Student: The target is the plasmid maintenance system killer protein from Actinomycetes: MIQSFGARETEELFVRGYARRWHPQLCVAATRKLSILDAASSMQDLAAIQSLRLEKLAGKREGTWSIRVNKQWRIVFQWGIDGPEGVELSDYHA

The starting nanobody, numbered sequentially along its chain, is: QVQLVESGGGLVQAEGSLRLSCLVSGDVDDLGVSGWYRQAPGKQREFVARITANGFTSYADSVRGRFTISKDNSKKTLYLQMGSLQPEDTAVYYCRLYYYGVYWGQGTQVTVSS

Structure prediction before any mutation:
């Protein structure tokens, strides 16, 4: 279950299903992936879903991970004791 | 302060139905991301169903096709319609809300007898 967000706009997207920063199609796609992340009980649950393309990010502290939203966007997070923390919708090209 | 109170639990025979309600009170203008979890004796708490802010639903495989989650933002109430109940559905059912933080209800007992 998601415990916290790394960005206010990602938290708003999760709570409301929309954020002005992002195109509506991205909001819909990202909300679905956030729902999958929120449902996960373990990293193994996420790893079992091949389409998420779960990966550990290089150069990030404390085992930062990502799941794919589309060609341009990913959700990054850390896995805390009670689930995903610091959850953020991130551009691959940023 | 945000509080969640479940109701509608009880004893029901197998193949029966129940509807659970979760009333959200406090400074909340949208039910955000809401869901139901359950814990059977001697087991870990498990996911049952979730509804997103824009109304997308997800279910555990064990309840898919039998349970329906819904919400009413005007009443600040989350629902779980449970059909075709089986003894293995026996558990304490908890509602959960993410609304700029995580909130849990106290739980309601559901007991399905054969």
């Amino acid at each position: 279950m998601i415990q916290s967000f790394g960005a206010r706009e990602t938290e708003e997207l999760f709570v409301r299903g929309y954020a002005r920063r992002w195109h509506p199609q991205l909001c819909v796609a990202a909300t679905r992936k956030l729902s999958i992340l929120d449902a996960a009980s373990s990293m193994q649950d996420l790893a079992a879903i091949q389409s998420l393309r779960l990966e550990k990010l290089a150069g990030k502290r404390e085992g930062t991970w990502s799941i794919r939203v589309n060609k341009q966007w990913r959700i990054v997070f850390q896995w805390g004791i009670d689930g995903p923390e610091g959850v953020e919708l991130s551009d691959y090209h940023a | 302060q945000v509080q969640l109170v479940e109701s509608g639990g009880g004893l029901v025979q197998a193949e029966g139905s129940l509807r659970l309600s979760c009333l959200v009170s406090g400074d909340v203008d949208d039910l955000g991301v809401s869901g139901w979890y359950r814990q059977a004796p001697g087991k870990q708490r498990e996911f049952v169903a979730r509804i997103t802010a824009n109304g997308f639903t997800s279910y555990a495989d064990s309840v898919r096709g039998r349970f329906t989650i819904s919400k009413d933002n005007s009443k600040k109430t989350l629902y779980l319609q449970m059909g075709s109940l089986q003894p293995e559905d026996t558990a304490v059912y908890y509602c959960r809300l993410y609304y700029y933080g995580v909130y849990w209800g106290q739980g309601t007992q559901v007991t399905v007898s054969s």

Tutor: All the structures and binding effects we discuss come from computation, not measurement.

Student: After the R50I mutation in the binder's CDR2, does binding go down?

Tutor: No, it is predicted to rise sharply. Arg50 hydrogen-bonds to the target's Ser35, forms a salt bridge with Asp38 and packs on Asp38 and Ala39. Ile50 only packs on Asp38. Perhaps those polar bonds do not repay the cost of confining a long, charged side chain. This variant becomes the reference.

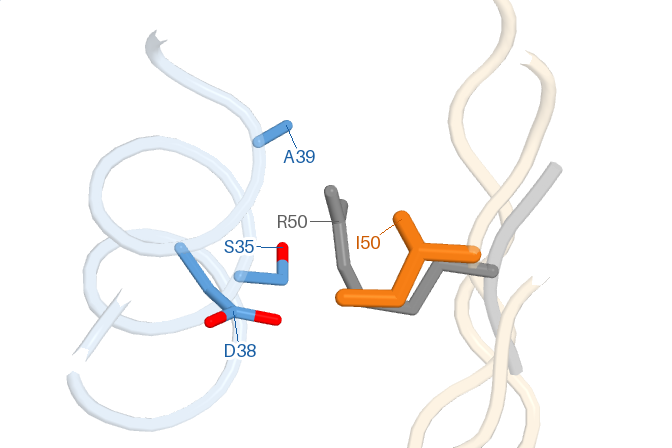
R50I beside target Ser35, Asp38 and Ala39, with the old side chain gray, the new one orange and target residues blue. These views use one predicted model apiece and draw its polar contacts as dashes; the description keeps to bonds found in a majority of the models.

Student: Is binding preserved with V33P in CDR1?

Tutor: Yes, it is essentially preserved in the prediction. Val33 rests against the target's Phe14, and proline keeps that contact while adding Val15. Either small nonpolar residue seems to fit. The reference keeps valine.

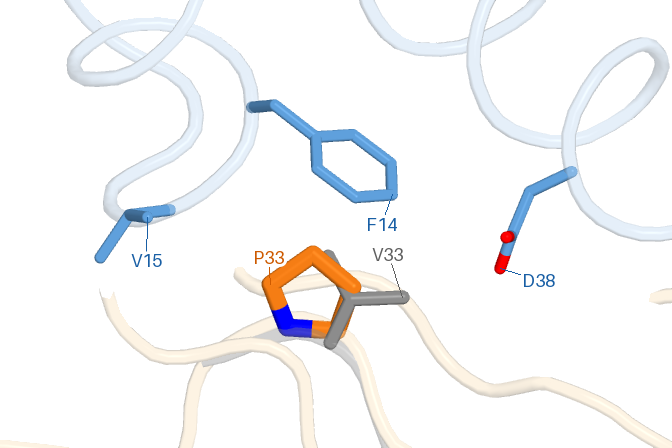
V33P near target Phe14 and Val15.

Student: Does V102I in CDR3 give the target a stronger partner?

Tutor: Yes, a stronger one is predicted. Val102 only grazes the target's Ile2, whereas isoleucine lies against Met1 and Gln3. The extra carbon probably lets it reach more of the target's N-terminus. Ile102 joins Ile50 in the reference.

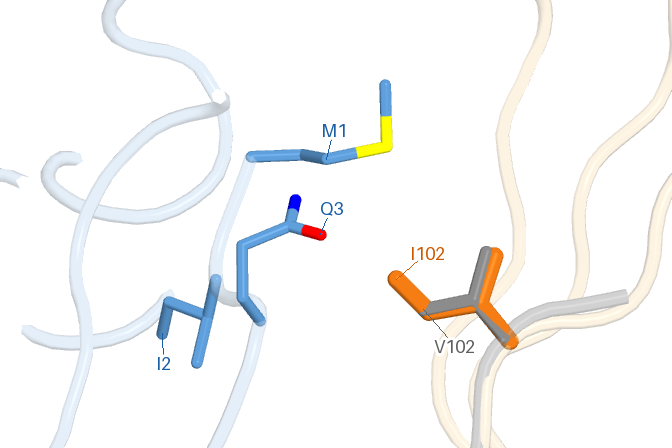
V102I beside target Met1, Ile2 and Gln3.

Student: Do G32R in CDR1 and I50L and F56W in CDR2 together enhance binding?

Tutor: No, they greatly reduce predicted binding. Gly32 hardly meets the target's Val15. Arg32 presses on Val15 and Arg16, bringing two positive charges close, and the binder's Asp30 loses its salt bridge to Arg16. Leu50 extends from target Asp38 to Ser35 and Ala39, while Trp56 keeps phenylalanine's contact with the target's own Arg32. Repulsion is plausible, but no single mutation can be blamed.

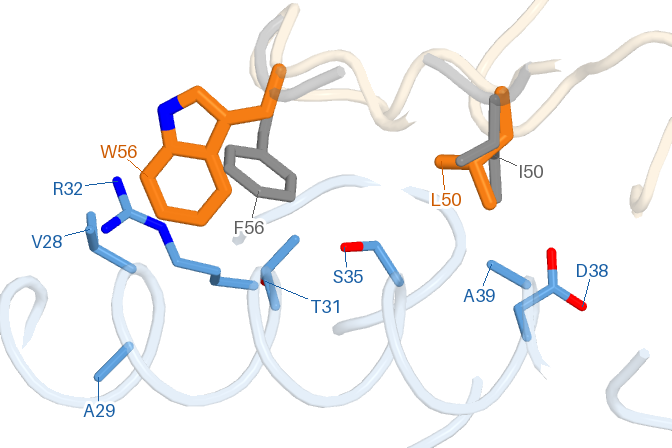
F56W and I50L near target Arg32, Ser35, Asp38 and Ala39.

Student: With Ile102 now in place, does V33P lower binding?

Tutor: No, computed binding stays level. Proline again adds the target's Val15 to the Phe14 contact. The binder's Asp30 loses its salt bridge to Arg16 without evident net cost. Val33 stays.

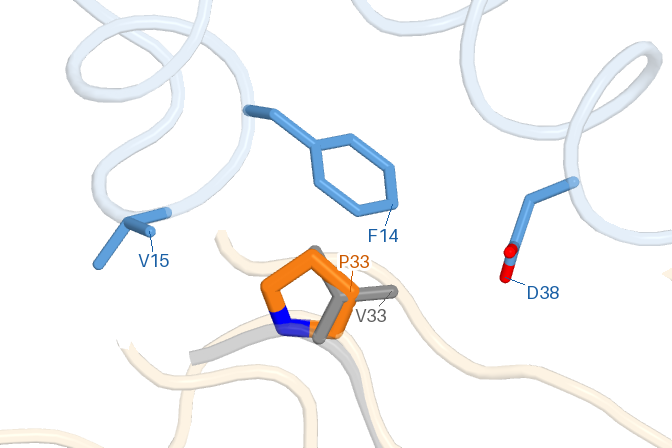
V33P next to target Phe14 and Val15.

Student: Is binding preserved with I50T plus R96K and Y98M in CDR3?

Tutor: No, it is predicted to fall. Thr50 scarcely reaches the target's Asp38, while Lys96 keeps arginine's Met1 contact and Asp38 salt bridge. Met98 retains target Phe5 and Phe14 but gives up tyrosine's packing on Glu11 and Val15 and its hydrogen bond to Glu11. The binder's Asp30, Tyr100 and Ile102 also lose contacts, though Phe56 gains one with target Thr31. Losing the ring and hydroxyl may matter, but the effects cannot be separated.

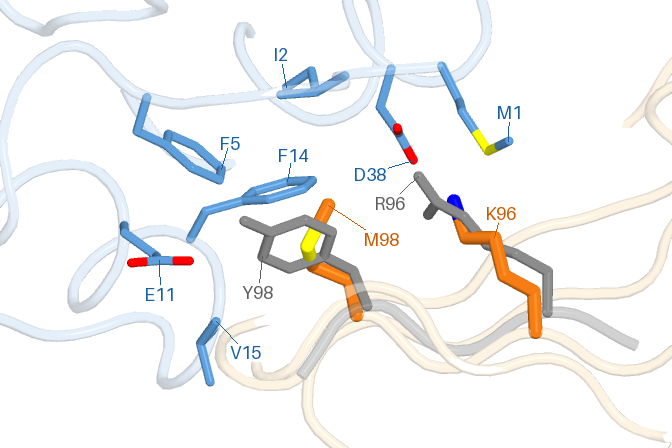
Y98M and R96K among target Met1, Phe5, Glu11, Phe14, Val15 and Asp38.

Student: Does R96N alone make a stronger partner?

Tutor: No, an equivalent one in the model. Asparagine still touches the target's Met1 but cannot form the salt bridge to Asp38, and the binder's Phe56 picks up target Thr31. The positive charge appears dispensable. The reference keeps Arg96.

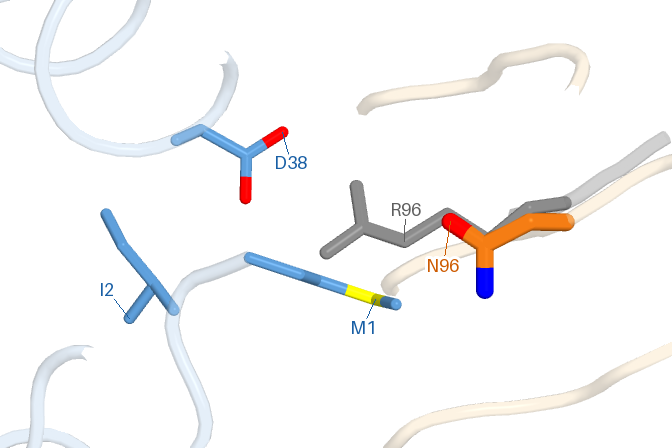
R96N near target Met1 and Asp38.

Student: Does A53L in CDR2 enhance binding?

Tutor: No, it cuts predicted binding heavily. Both alanine and leucine lie against the target's Arg16, so the added bulk finds no new partner, and the binder's Ile50 loses Asp38. I infer that space is tight and leucine displaces the loop.

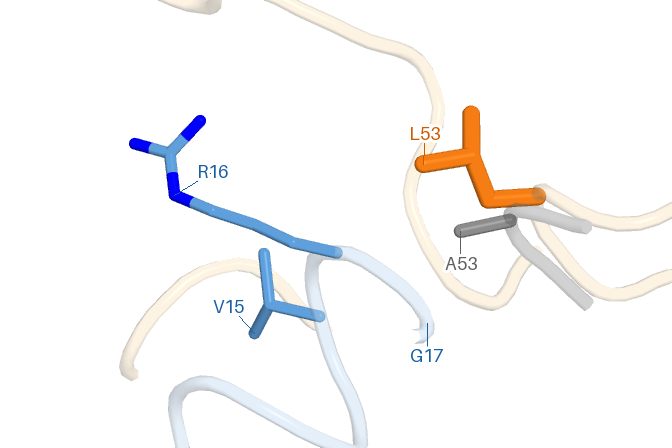
A53L beside target Val15, Arg16 and Gly17.

Student: Does binding go down with V33P, I50R and N54D together?

Tutor: Yes, the prediction is that it does. Pro33 adds the target's Val15 as before. The restored Arg50 touches Ala39 instead of Asp38, without its original polar bonds. Asp54, in CDR2, trades faint contacts with target Gly17, Val28 and Thr31 for a salt bridge to Arg32. The binder's Phe47 and Thr52 lose Ala39 and Thr31, respectively. Given the earlier gain from R50I, arginine is a suspect, though it is not isolated here.

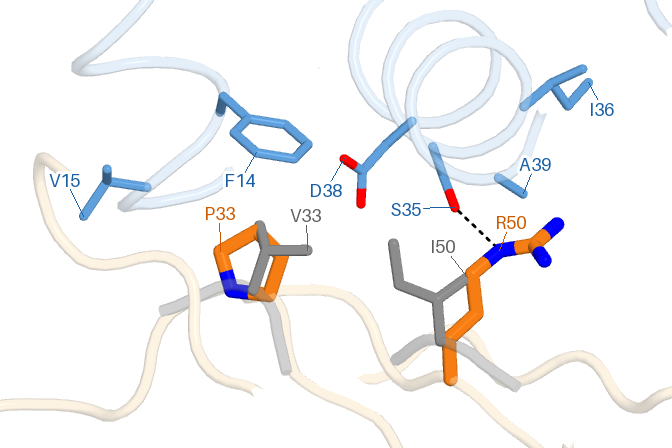
I50R and V33P near target Phe14, Val15, Asp38 and Ala39.

Student: Is binding preserved with Y100N in CDR3?

Tutor: No, the modelled loss is large. Tyr100 covers the target's Glu11 and Val15 and hydrogen-bonds to Glu12 and Arg16. Asparagine merely brushes Glu11. The binder's Tyr99 also loses Val15, and Asp30 loses Arg16. This patch of helix seems to need a broad ring with a polar tip, which the short amide cannot replace.

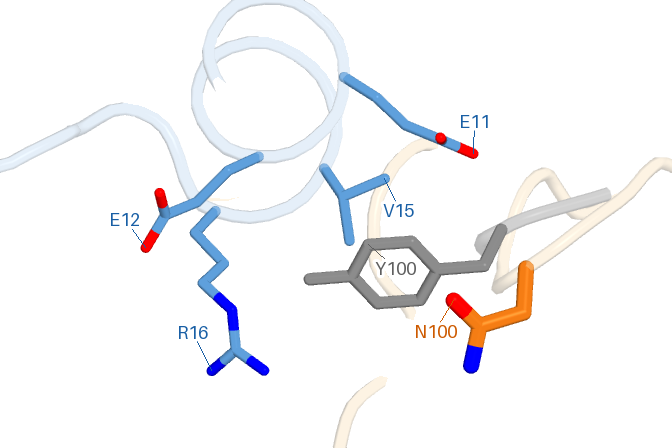
Y100N facing target Glu11, Glu12, Val15 and Arg16.

Student: Does R96I give the target a stronger partner?

Tutor: No, a much weaker one is predicted. Isoleucine keeps the target's Met1 and loses the Asp38 salt bridge, but so does the tolerated asparagine. What differs is that the binder's Tyr98 leaves target Phe5 and Glu11 for Met1 and Asp38, moving its hydrogen bond to Asp38. A branched, nonpolar side chain at 96 may disturb the placement of that ring.

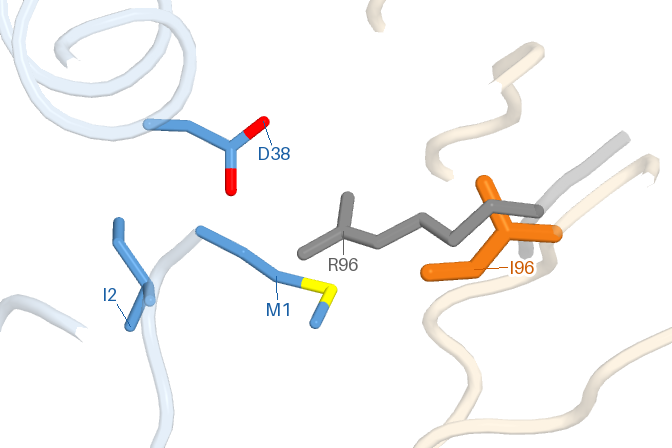
R96I near target Met1 and Asp38.

Student: Does T52Y in CDR2 enhance binding?

Tutor: No, it reduces computed binding. Thr52 sits against the target's Thr31. Tyrosine instead reaches Phe14, Ser35 and Asp38, and hydrogen-bonds to Asp38. The binder's Asn54 and Tyr100 gain some packing, but Phe47, Ile50 and Phe56 lose their contacts with target Ala39, Asp38 and Arg32. The ring probably makes room at its neighbors' expense.

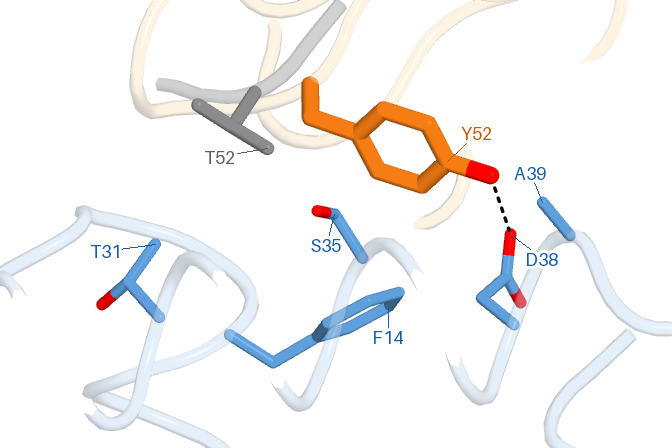
T52Y among target Phe14, Thr31, Ser35 and Asp38.

Student: After G32F, does binding drop?

Tutor: No, it is expected to hold steady. Where glycine only skims the target's Val15, Phe32 forms a backbone-to-backbone hydrogen bond with it, which needs no ring. The binder's Leu31 gains target Arg16, while Asp30 loses Arg16 and Tyr100 loses its bond to Glu12. These changes may cancel. Gly32 stays.

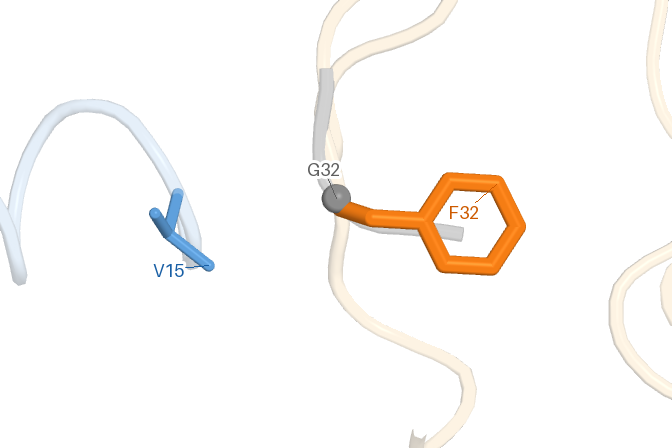
G32F beside target Val15.

Student: Is binding preserved with A53L, N54L and the CDR3 mutation Y99Q?

Tutor: No, it falls steeply in the prediction. Leu53 still meets the target's Arg16 and Leu54 settles against Gly17, but Gln99 keeps little of tyrosine's contact with Val15. The binder's Asp29 loses its salt bridge to Arg16, and Ile50 and Thr52 lose their packing. A53L alone is very costly, so this says little about the other two.

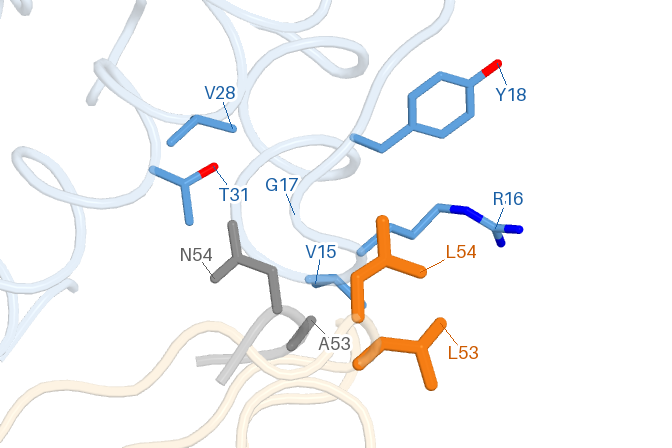
N54L and A53L near target Arg16, Gly17, Val28 and Thr31.

Student: Do A53L, N54L and I102G make a stronger partner?

Tutor: No, a far weaker one is predicted, and the model cannot place it reliably, so its contacts are unknown. Glycine has no side chain to replace Ile102 against the target's Met1 and Gln3, and Leu53 may again crowd Arg16, but both explanations are inferences.

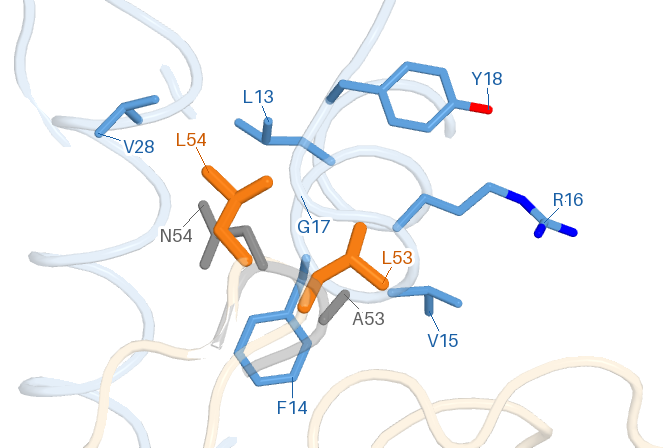
A53L and N54L, laid onto the reference's pose, near target Val15, Arg16 and Gly17.

Student: Do V28I and D30S in CDR1, with S58T in CDR2, enhance binding?

Tutor: Yes, they enhance predicted binding. Neither valine nor isoleucine at 28 touches the target steadily. Ser30 gives up the salt bridge to target Arg16 and just brushes Val15. Thr58 lightly meets Ser35 and Ala39, where serine has no steady contact, and the binder's Tyr100 loses its bond to Glu12. These contacts do not explain the gain, and no one mutation can take credit. All three enter the reference.

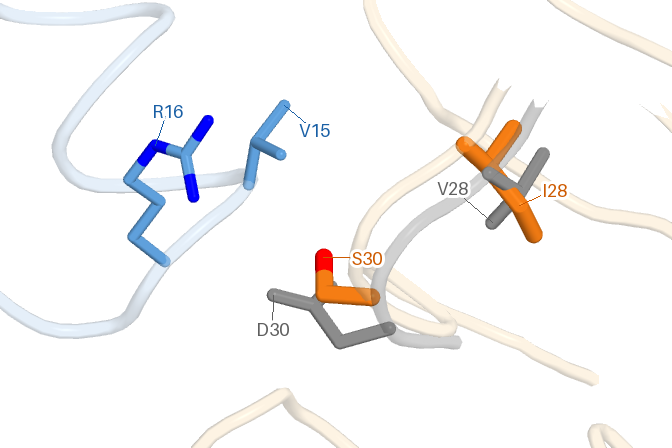
D30S and V28I, with target Val15 and Arg16.

Student: Does S30M then lower binding?

Tutor: No, modelled binding stays level. Methionine lies against the target's Val15 and Arg16, where serine hardly touches, and the binder's Thr58 settles onto Ala39. Confining a flexible side chain may offset the extra packing. Ser30 stays.

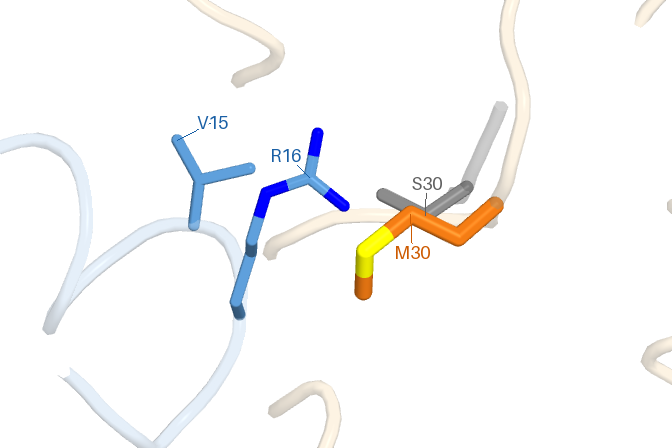
S30M beside target Val15 and Arg16.

Student: Which design is best overall?

Tutor: The one carrying V28I, D30S, R50I, S58T and V102I. It has a confidently modelled interface and is predicted to bind far better than the start: QVQLVESGGGLVQAEGSLRLSCLVSGDIDSLGVSGWYRQAPGKQREFVAIITANGFTTYADSVRGRFTISKDNSKKTLYLQMGSLQPEDTAVYYCRLYYYGIYWGQGTQVTVSS

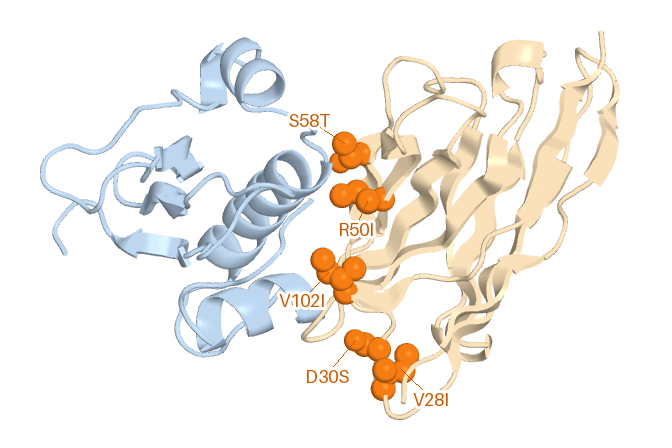
The final complex, with the target pale blue, the binder pale orange and side chains that differ from the start as orange spheres.

Student: What does this target want from a binder?

Tutor: The predictions favor CDR3 tyrosines around the target's Val15. Tyr98 also covers Phe5, Glu11 and Phe14 and hydrogen-bonds to Glu11, while Tyr100 covers Glu11 and bonds to Arg16. The evidence is firmest for Tyr100, since Tyr98 and Tyr99 change only in combinations. Beside them, the binder's Asp29 pairs with Arg16, and valine or proline at 33 suits Phe14.

At the target's N-terminus, the binder's Tyr37, Arg96 and Trp104 meet Met1, and Ile102, favored over valine, meets Gln3. Position 96 accepts arginine or asparagine.

In CDR2, the predictions favor compact side chains: isoleucine at 50, which ends up against target Ser35, threonine at 52 against Thr31, and alanine at 53 against Arg16. Alongside, the binder's Asn54 bonds to the backbone of Gly17, and Phe56 covers target Val28, Thr31 and Arg32.

They argue against bulk at 52 or 53, arginine at 50, isoleucine at 96, a short amide at 100 and, less certainly, a positive charge beside target Arg16. An added contact or salt bridge is no guarantee of better predicted binding, especially when neighboring residues lose theirs.